# Substitutions in a nanobody against a Desulfotomaculum DUF1801 protein

The target, a DUF1801 domain-containing protein from Desulfotomaculum sp.: MYTKLIIDTLETLNTFDQIVVQIDQISSELRGRYMIFKARVLLLDGTNLRIYRAWKDGLEVVYNYYWLDQNNQLIIGWDNSHEVKGISTSPHHKHMGKQNIRVASDEITLANILNVIRDKILKS

The starting nanobody: QVQLQESGGGLVQAGGSLRLSCAASGRTSRISMMGWFRQAPGTEREFVAAIIVSKGNTYYADSVKGRFTISIDKAKNTVYLQMNSLKPEDTAVYYCAASDSADSDEDSVYWGQGTQVTVSS

Co-folded model of the target and the binder:
């Protein structure tokens, strides 16, 4: 059921309350056979994480997790929405830096991505 | 097992207000999150609001933020949804949900039977 997937997303975010200041712009909608969930997560250092998740028939088919600085410029983006030639985890990949350089990533769960962000925020 | 019972639904004119209640009974001590979802005819259930039981943190769908308020009475194991400035697009069956974060399987989310809210123009 799609509602459990939304609840699980919110509960995952809540387990990272050390770095999560606010979650807003929350929406969910059915578009055809897809359930779409979006949210914005304001983080402790003033950066934000933009969340897009889509499920078809209970299976996650699309994710975009874009970590943005205070000027909404990309720090790291994780997504599976495009094939990326030469990357072993395709369609799973991440975007690095302002040049949007795409690299391989096995950080494919929200919890893993939040661990990466938490470590980087707390390190500084 | 957790049982949830919603009440407070009804018919109201646009611009009006309603307050929904959801009383939890059974094994309620492990409930970590309670919330509300709604389903209009021909749609899937969509998220409305949630509250973290231990901390009181609240979350709202963008479509209801500023108009709806979720709150909890821990002594009564009851969550409330105050709905103000109601619009016809708020018309739906509203479902209470409760989550046990210590249990990772499908049986960890409990649902009420739903209460109808109808907003007329």
């Amino acid at each position: 059921m799609y509602t459990k997937l939304i609840i699980d997303t919110l509960e995952t975010l809540n387990t990272f309350d050390q770095i999560v200041v606010q979650i807003d712009q929350i929406s969910s909608e059915l578009r055809g056979r897809y359930m779409i969930f979006k949210a914005r997560v304001l983080l402790l250092d003033g950066t934000n994480l933009r969340i897009y998740r889509a499920w078809k028939d209970g299976l996650e088919v699309v994710y975009n997790y874009y970590w943005l600085d205070q000027n909404n410029q990309l720090i790291i983006g994780w997504d599976n929405s495009h094939e990326v030639k030469g990357i072993s985890t395709s369609p799973h990949h991440k975007h690095m830096g302002k040049q949007n350089i795409r690299v391989a990533s096995d950080e494919i769960t929200l919890a893993n991505i939040l661990n990466v962000i938490r470590d980087k925020i707390l390190k500084s | 097992q957790v049982q949830l019972q919603e009440s407070g639904g009804g018919l109201v004119q646009a611009g009006g207000s309603l307050r929904l209640s959801c009383a939890a009974s059974g094994r309620t001590s492990r409930i970590s999150m309670m919330g509300w979802f709604r389903q209009a005819p021909g749609t899937e259930r969509e998220f409305v609001a949630a509250i973290i039981v231990s901390k009181g943190n609240t979350y709202y769908a963008d479509s209801v933020k500023g108009r709806f308020t979720i709150s909890i009475d821990k002594a009564k194991n009851t969550v409330y949804l105050q709905m103000n400035s109601l619009k016809p697009e708020d018309t739906a069956v509203y479902y209470c949900a409760a989550s046990d974060s210590a249990d990772s399987d499908e049986d960890s989310v409990y649902w009420g039977q739903g209460t109808q809210v109808t907003v007329s123009s």

Numbering is sequential along each chain. The site centers on the target's N-terminal helix, where Thr3, Ile6, Ile7 and Leu10 meet the nanobody's framework residues Phe37, Phe47 and Trp111. CDR3 lies by target Lys4 and Glu11, CDR2 reaches Asn14 and Asp17, and the framework also follows the target's Ile23–Ser28 stretch.

Every structure and binding effect here is computed, not measured. Each variant is made from the running best and compared with it.

## Asp105→Glu and Glu106→Asp

In CDR3, Asp105 grazes target Lys4 and Glu106 rests against it. Exchanging them is predicted to be harmless but brings no gain, so the starting design stays. Glu105 still grazes Lys4 while Asp106 has no steady partner, suggesting that the lost contact matters little.

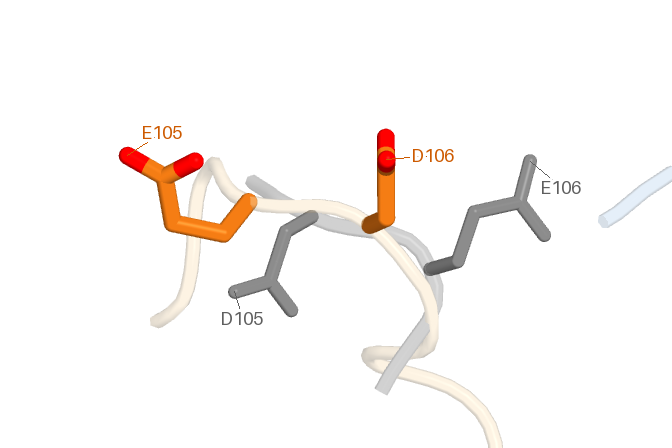
Glu106→Asp and Asp105→Glu, with the old binder overlaid on the new pose; old side chains are gray, new ones orange and target residues blue, though none is close enough to appear here. Only one of the repeated predictions is pictured each time, with dashes for its possible hydrogen bonds; a bond that most other predictions lack is treated as absent in the text.

## Met33→Lys and Asp105→Glu

Met33 in CDR1 lies against target Leu10 and Glu11, and Asp105 skims Lys4. Computed binding goes down sharply, and the variant cannot be placed reliably. Since Glu105 was tolerated before, the likelier culprit is Lys33, which would bring a charge against a partly hydrophobic surface.

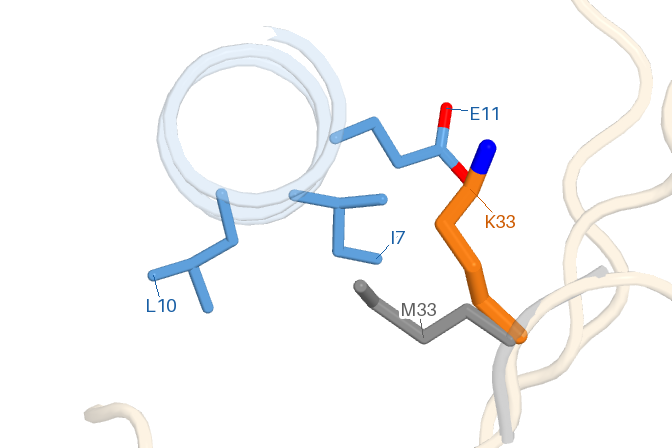
Met33→Lys, overlaid on the earlier pose, with target Ile7, Leu10 and Glu11.

## Ile52→Leu and Ser99→Gly

Ile52 in CDR2 leans on target Asn14, and Ser99 in CDR3 hydrogen-bonds to Glu11. The pair is predicted to be harmful, with an uncertain pose. Glycine has no hydroxyl to offer Glu11 and leucine branches differently from isoleucine; either could matter.

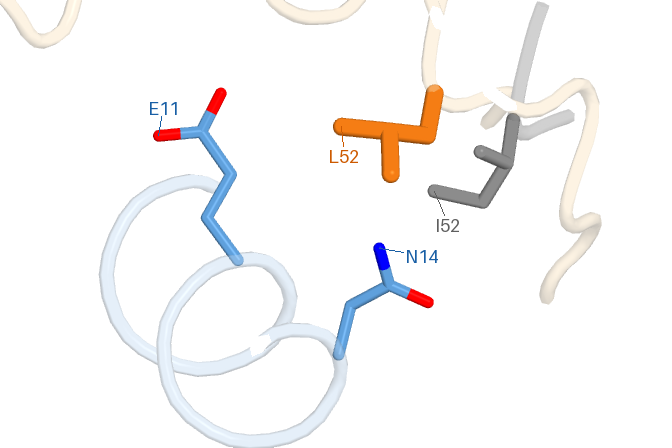
Ile52→Leu with target Glu11 and Asn14.

## Ala97→Ser and Ser99→Met

Ala97 in CDR3 just reaches target Ile7, while Ser99 bonds to Glu11. Computed binding goes down, and no dependable pose emerges. Methionine cannot replace the hydrogen bond, and Ser97 would put a polar group near a hydrophobic side chain.

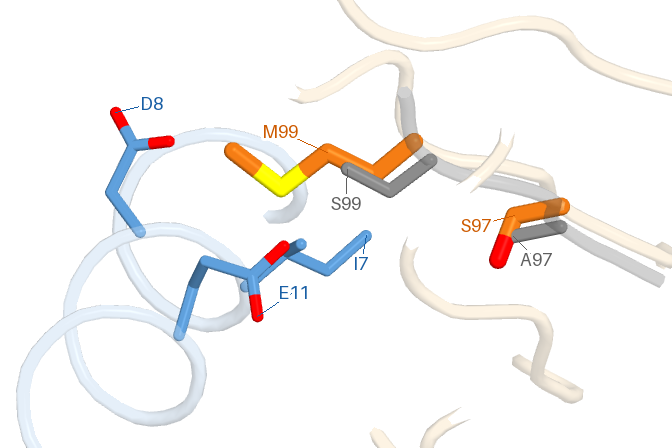
Ser99→Met and Ala97→Ser with target Ile7, Asp8 and Glu11.

## Lys55→His and Ser99→Gly

Lys55 in CDR2 forms a salt bridge with target Asp17, and Ser99 has its bond to Glu11. This combination is predicted to be harmful, and its placement is doubtful. Histidine is shorter and mostly neutral, so links to both target carboxylates may be lost together.

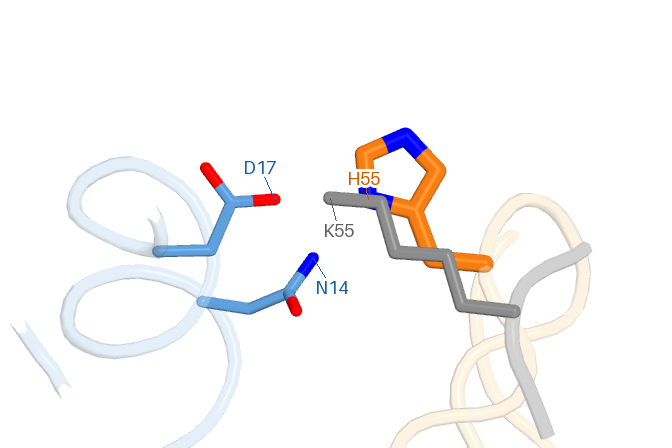
Lys55→His with target Asn14 and Asp17.

## Tyr59→Arg and Glu106→Lys

Tyr59 in CDR2 covers target Ile23, and Glu106 lies against Lys4. Computed binding is about unchanged, and the variant is not kept. Arg59 still meets Ile23, presumably through its aliphatic stem. Lys106 only brushes Lys4, and binder Phe47 loses target Ile6. Tolerance of a charge reversal suggests that Glu106 is no anchor.

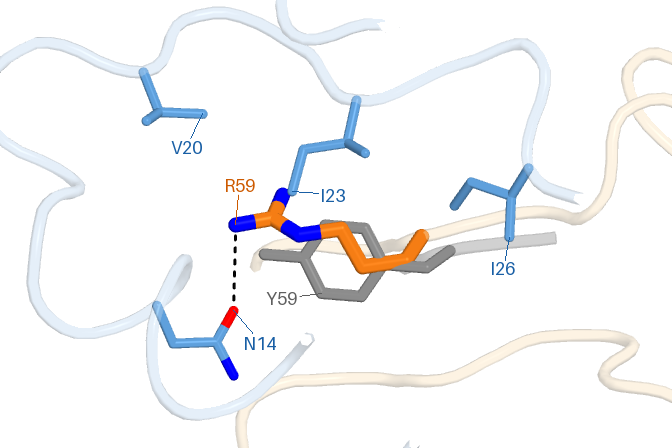
Tyr59→Arg with target Asn14, Val20, Ile23 and Ile26.

## Asp105→Tyr and Ser108→Trp

Both original CDR3 residues make only glancing contact with target Lys4. The substitutions are predicted to be very harmful, leaving no trustworthy pose. Such light contacts do not explain the loss, though large rings might crowd the helix or reshape the loop.

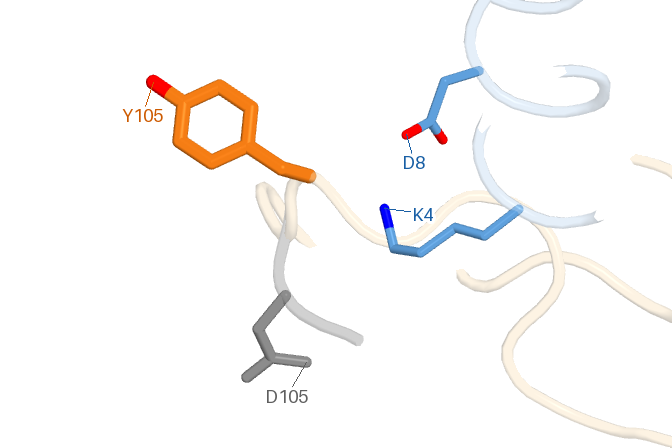
Asp105→Tyr, overlaid on the earlier pose, with target Lys4 and Asp8.

## Met33→Asn and Ile52→Asn

Met33 covers target Leu10 and Glu11, and Ile52 sits against Asn14. Computed binding goes far down, with no reliable placement. Short polar amides probably cannot replace the nonpolar surface these residues present to the helix.

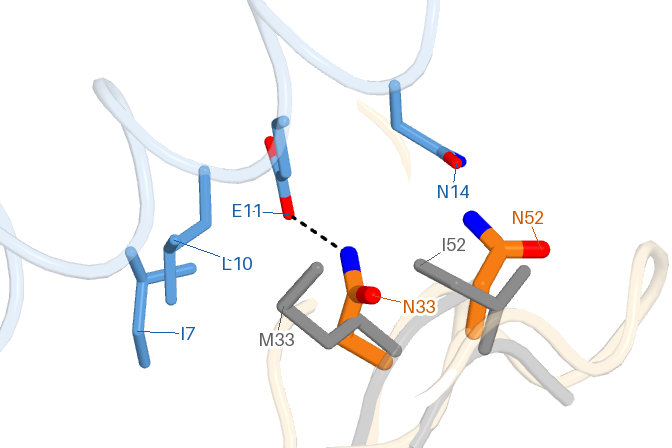
Met33→Asn and Ile52→Asn with target Ile7, Leu10, Glu11 and Asn14.

## Met33→Phe and Tyr59→Trp

Met33 contacts target Leu10 and Glu11, and Tyr59 contacts Ile23. The change is predicted to be harmful, and the pose is uncertain. Both replacements are bulkier, so crowding is plausible at either position.

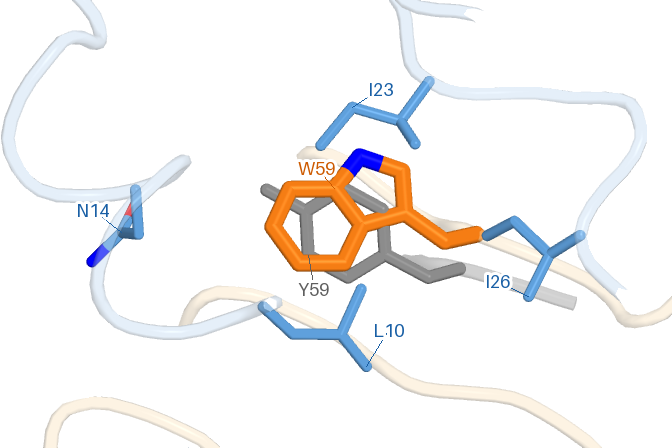
Tyr59→Trp with target Leu10, Asn14, Ile23 and Ile26.

## Met33→Leu and Asn57→Asp

Met33 lies on target Leu10 and Glu11, whereas Asn57 in CDR2 has no consistent partner. Computed binding goes up substantially, and this variant becomes the running best.

Leu33 now sits against Ile7 and Glu11, Asp57 hydrogen-bonds to Asn14, and binder Arg45 gains a backbone hydrogen bond with target Tyr2. Leucine may fit the helix more snugly, and a carboxylate is a good acceptor for the Asn14 amide, but the contributions cannot be separated.

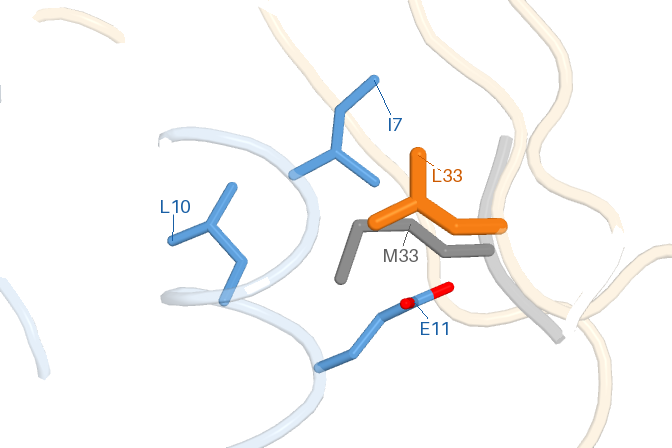
Met33→Leu with target Ile7, Leu10 and Glu11.

## Leu33→Ile and Asp57→Glu

Leu33 contacts target Ile7 and Glu11, and Asp57 bonds to Asn14. Conservative as they look, the substitutions are predicted to be very harmful. Ile33 keeps the same partners, but Glu57 only grazes Asn14 and binder Ser99 loses its bond to Glu11. Glutamate's extra carbon may misplace the carboxylate, and isoleucine's β-branch may disturb its neighbors.

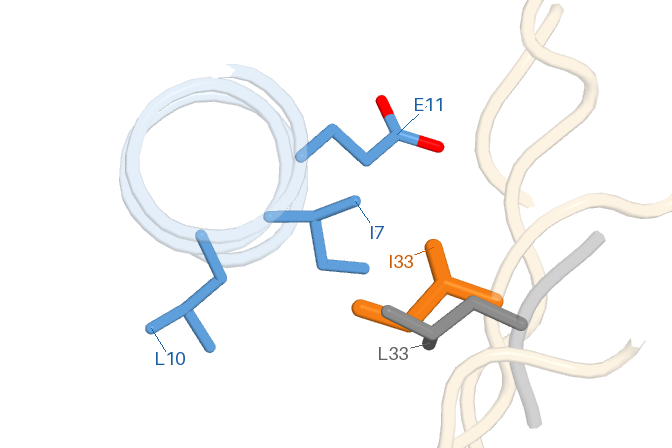
Leu33→Ile with target Ile7, Leu10 and Glu11.

## Asp105→Gly and Glu106→Asp

In the running best, Asp105 skims target Lys4 and Glu106 has no lasting contact. The pair is predicted to be helpful and is carried forward. Gly105 stays marginally in touch with Lys4, while Asp106 hydrogen-bonds to the backbone of target Met1. Asp106 brought no gain earlier beside Glu105, so glycine's flexibility or the intervening substitutions may let it reach.

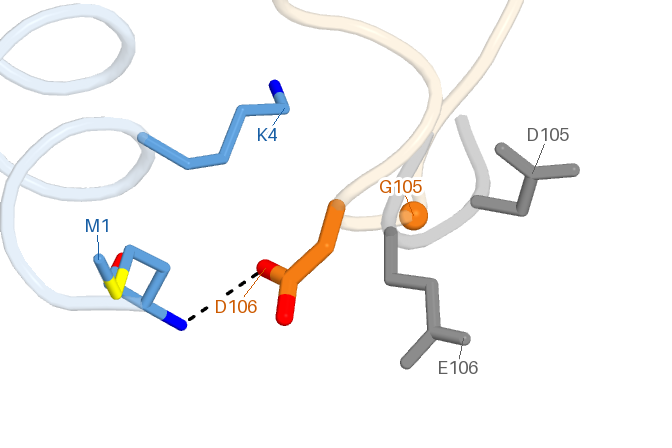
Glu106→Asp and Asp105→Gly with target Met1 and Lys4.

## Asp57→Leu and Val109→Asp

Asp57 bonds to target Asn14, and Val109 in CDR3 lies against Lys4 and Ile7. Computed binding goes down steeply. Leu57 hardly meets Asn14, and Asp109 keeps Lys4 but loses Ile7. Binder Lys55 also loses its hydrogen bonds to Asn14, as does Arg45 its bond to Tyr2. Each substitution seems mismatched: a hydrocarbon facing an amide, and a charge facing isoleucine.

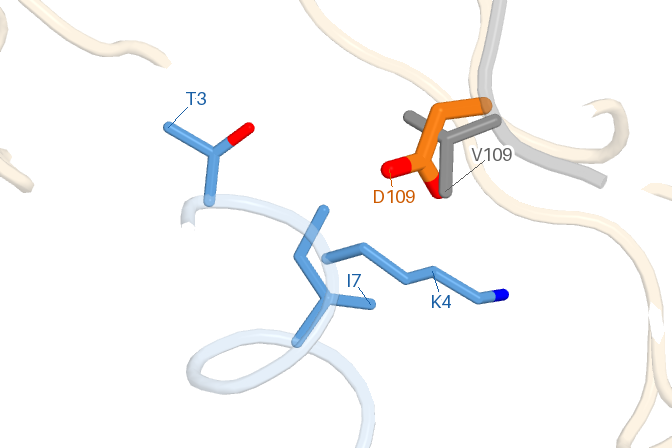
Val109→Asp with target Thr3, Lys4 and Ile7.

## Ser99→His and Ala102→Ser

Ser99 by now only brushes target Ile7 and Glu11, and Ala102, also in CDR3, has no steady contact. Computed binding goes up, giving a new running best. His99 lies against both target residues and hydrogen-bonds to Glu11, while Ser102 finds no partner. The contacts point to histidine, which offers both a packing surface and a donor, although it is not tested alone.

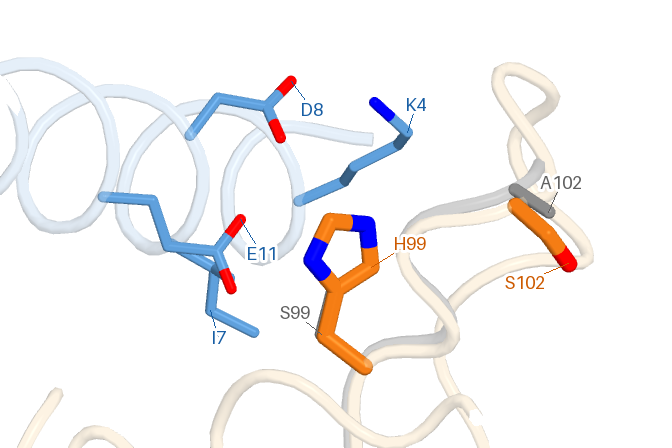
Ser99→His and Ala102→Ser with target Lys4, Ile7, Asp8 and Glu11.

## Gly105→Asn and Ser108→Gly

Gly105 and Ser108 each lightly touch target Lys4. Replacing them is predicted to be harmless, without improving on the running best, which stays. Neither new residue holds a contact, but binder Asp107 settles against Lys4, perhaps compensating.

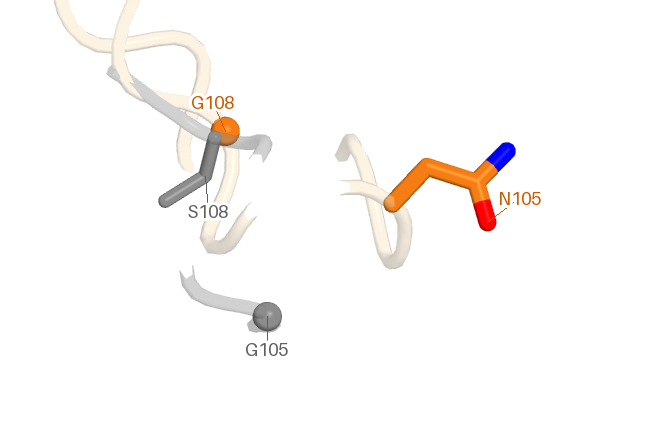
Gly105→Asn and Ser108→Gly, with the old binder overlaid on the new pose and no target residue near enough to draw.

## Leu33→Phe and Tyr59→Phe

Leu33 meets target Ile7 and Glu11. Tyr59 at this stage covers Leu10 and Ile23 and hydrogen-bonds to Asn14. The variant is predicted to be very harmful.

Both phenylalanines keep the packing partners, and binder Ile52 gains contact with Glu11. However, Phe59 lacks the hydroxyl for Asn14, and binder Lys55 also loses a bond to that residue. Weakened bonding around Asn14 may be responsible, as may bulk at position 33, where phenylalanine has already accompanied a loss.

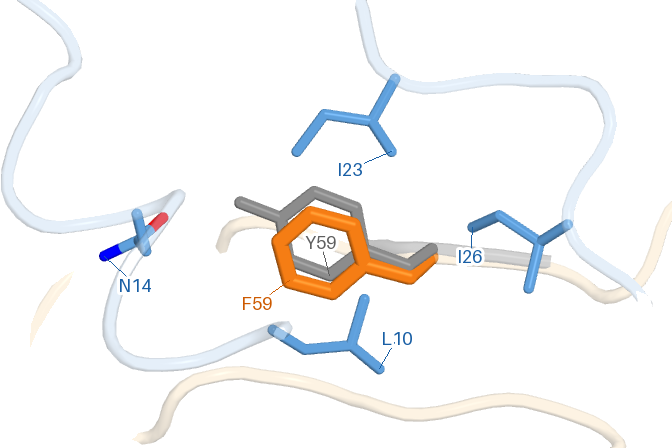
Tyr59→Phe with target Leu10, Asn14, Ile23 and Ile26.

## Lys55→His and Asp57→Asn

Lys55 lies along target Asn14, hydrogen-bonds to its side chain and backbone, and forms the salt bridge with Asp17. Asp57 also bonds to Asn14. Computed binding goes down markedly. Asn57 keeps its bond, but His55 scarcely reaches either target residue, and binder Tyr59 loses its bond to Asn14. Lysine's length and charge are probably missed, though neutralizing position 57 may contribute.

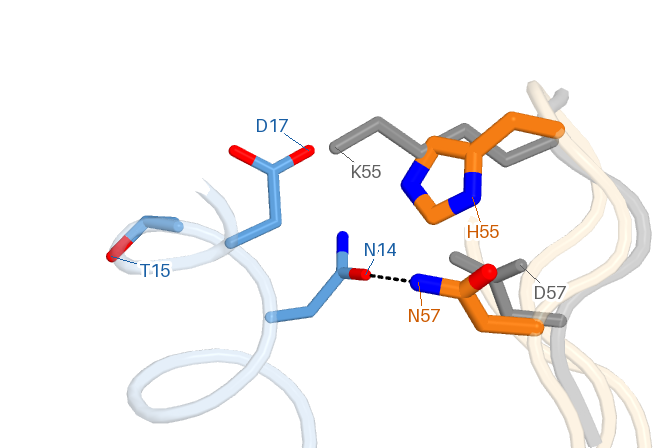
Lys55→His and Asp57→Asn with target Asn14, Thr15 and Asp17.

## The final design

The best design overall carries Met33→Leu, Asn57→Asp, Ser99→His, Ala102→Ser, Asp105→Gly and Glu106→Asp. Its predicted binding is far better than the start's, and its interface is modelled with confidence.

Its sequence: QVQLQESGGGLVQAGGSLRLSCAASGRTSRISLMGWFRQAPGTEREFVAAIIVSKGDTYYADSVKGRFTISIDKAKNTVYLQMNSLKPEDTAVYYCAAHDSSDSGDDSVYWGQGTQVTVSS

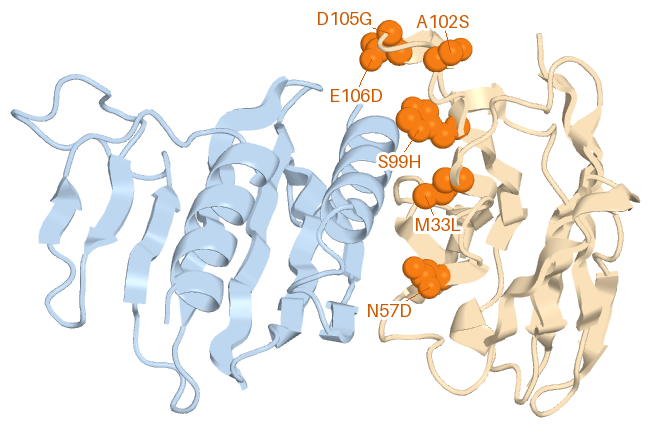
The final complex, with the target pale blue, the binder pale orange and side chains that differ from the start as orange spheres.

## What this target wants

The predictions favor hydrophobic cover for the target helix at Thr3, Ile6, Ile7 and Leu10, supplied by binder Phe37, Phe47, Trp111, Val109 and Leu33. Binder Arg45, Phe47 and Asp62 add backbone hydrogen bonds with target Tyr2, Ser28 and Ile26. These framework positions were never varied, so their importance is inferred from contacts.

Target Glu11 is best served by hydrogen-bond donors, binder His99 and Ser32. Around target Asn14, the predictions favor nonpolar Ile52, a short carboxylate at 57, a tyrosine at 59 that also covers Leu10 and Ile23, and a long, positive Lys55 that reaches Asp17. Binder positions 105 and 106 are more permissive; Gly and Asp do best there, though the Met1 bond does not persist in the final model.

With the caveat that all substitutions came in pairs, the predictions argue against polar, aromatic or β-branched residues at 33, histidine at 55, glycine or methionine at 99, a charge at 109, large rings at 105 and 108 together, and changes that loosen the hydrogen bonds around target Asn14.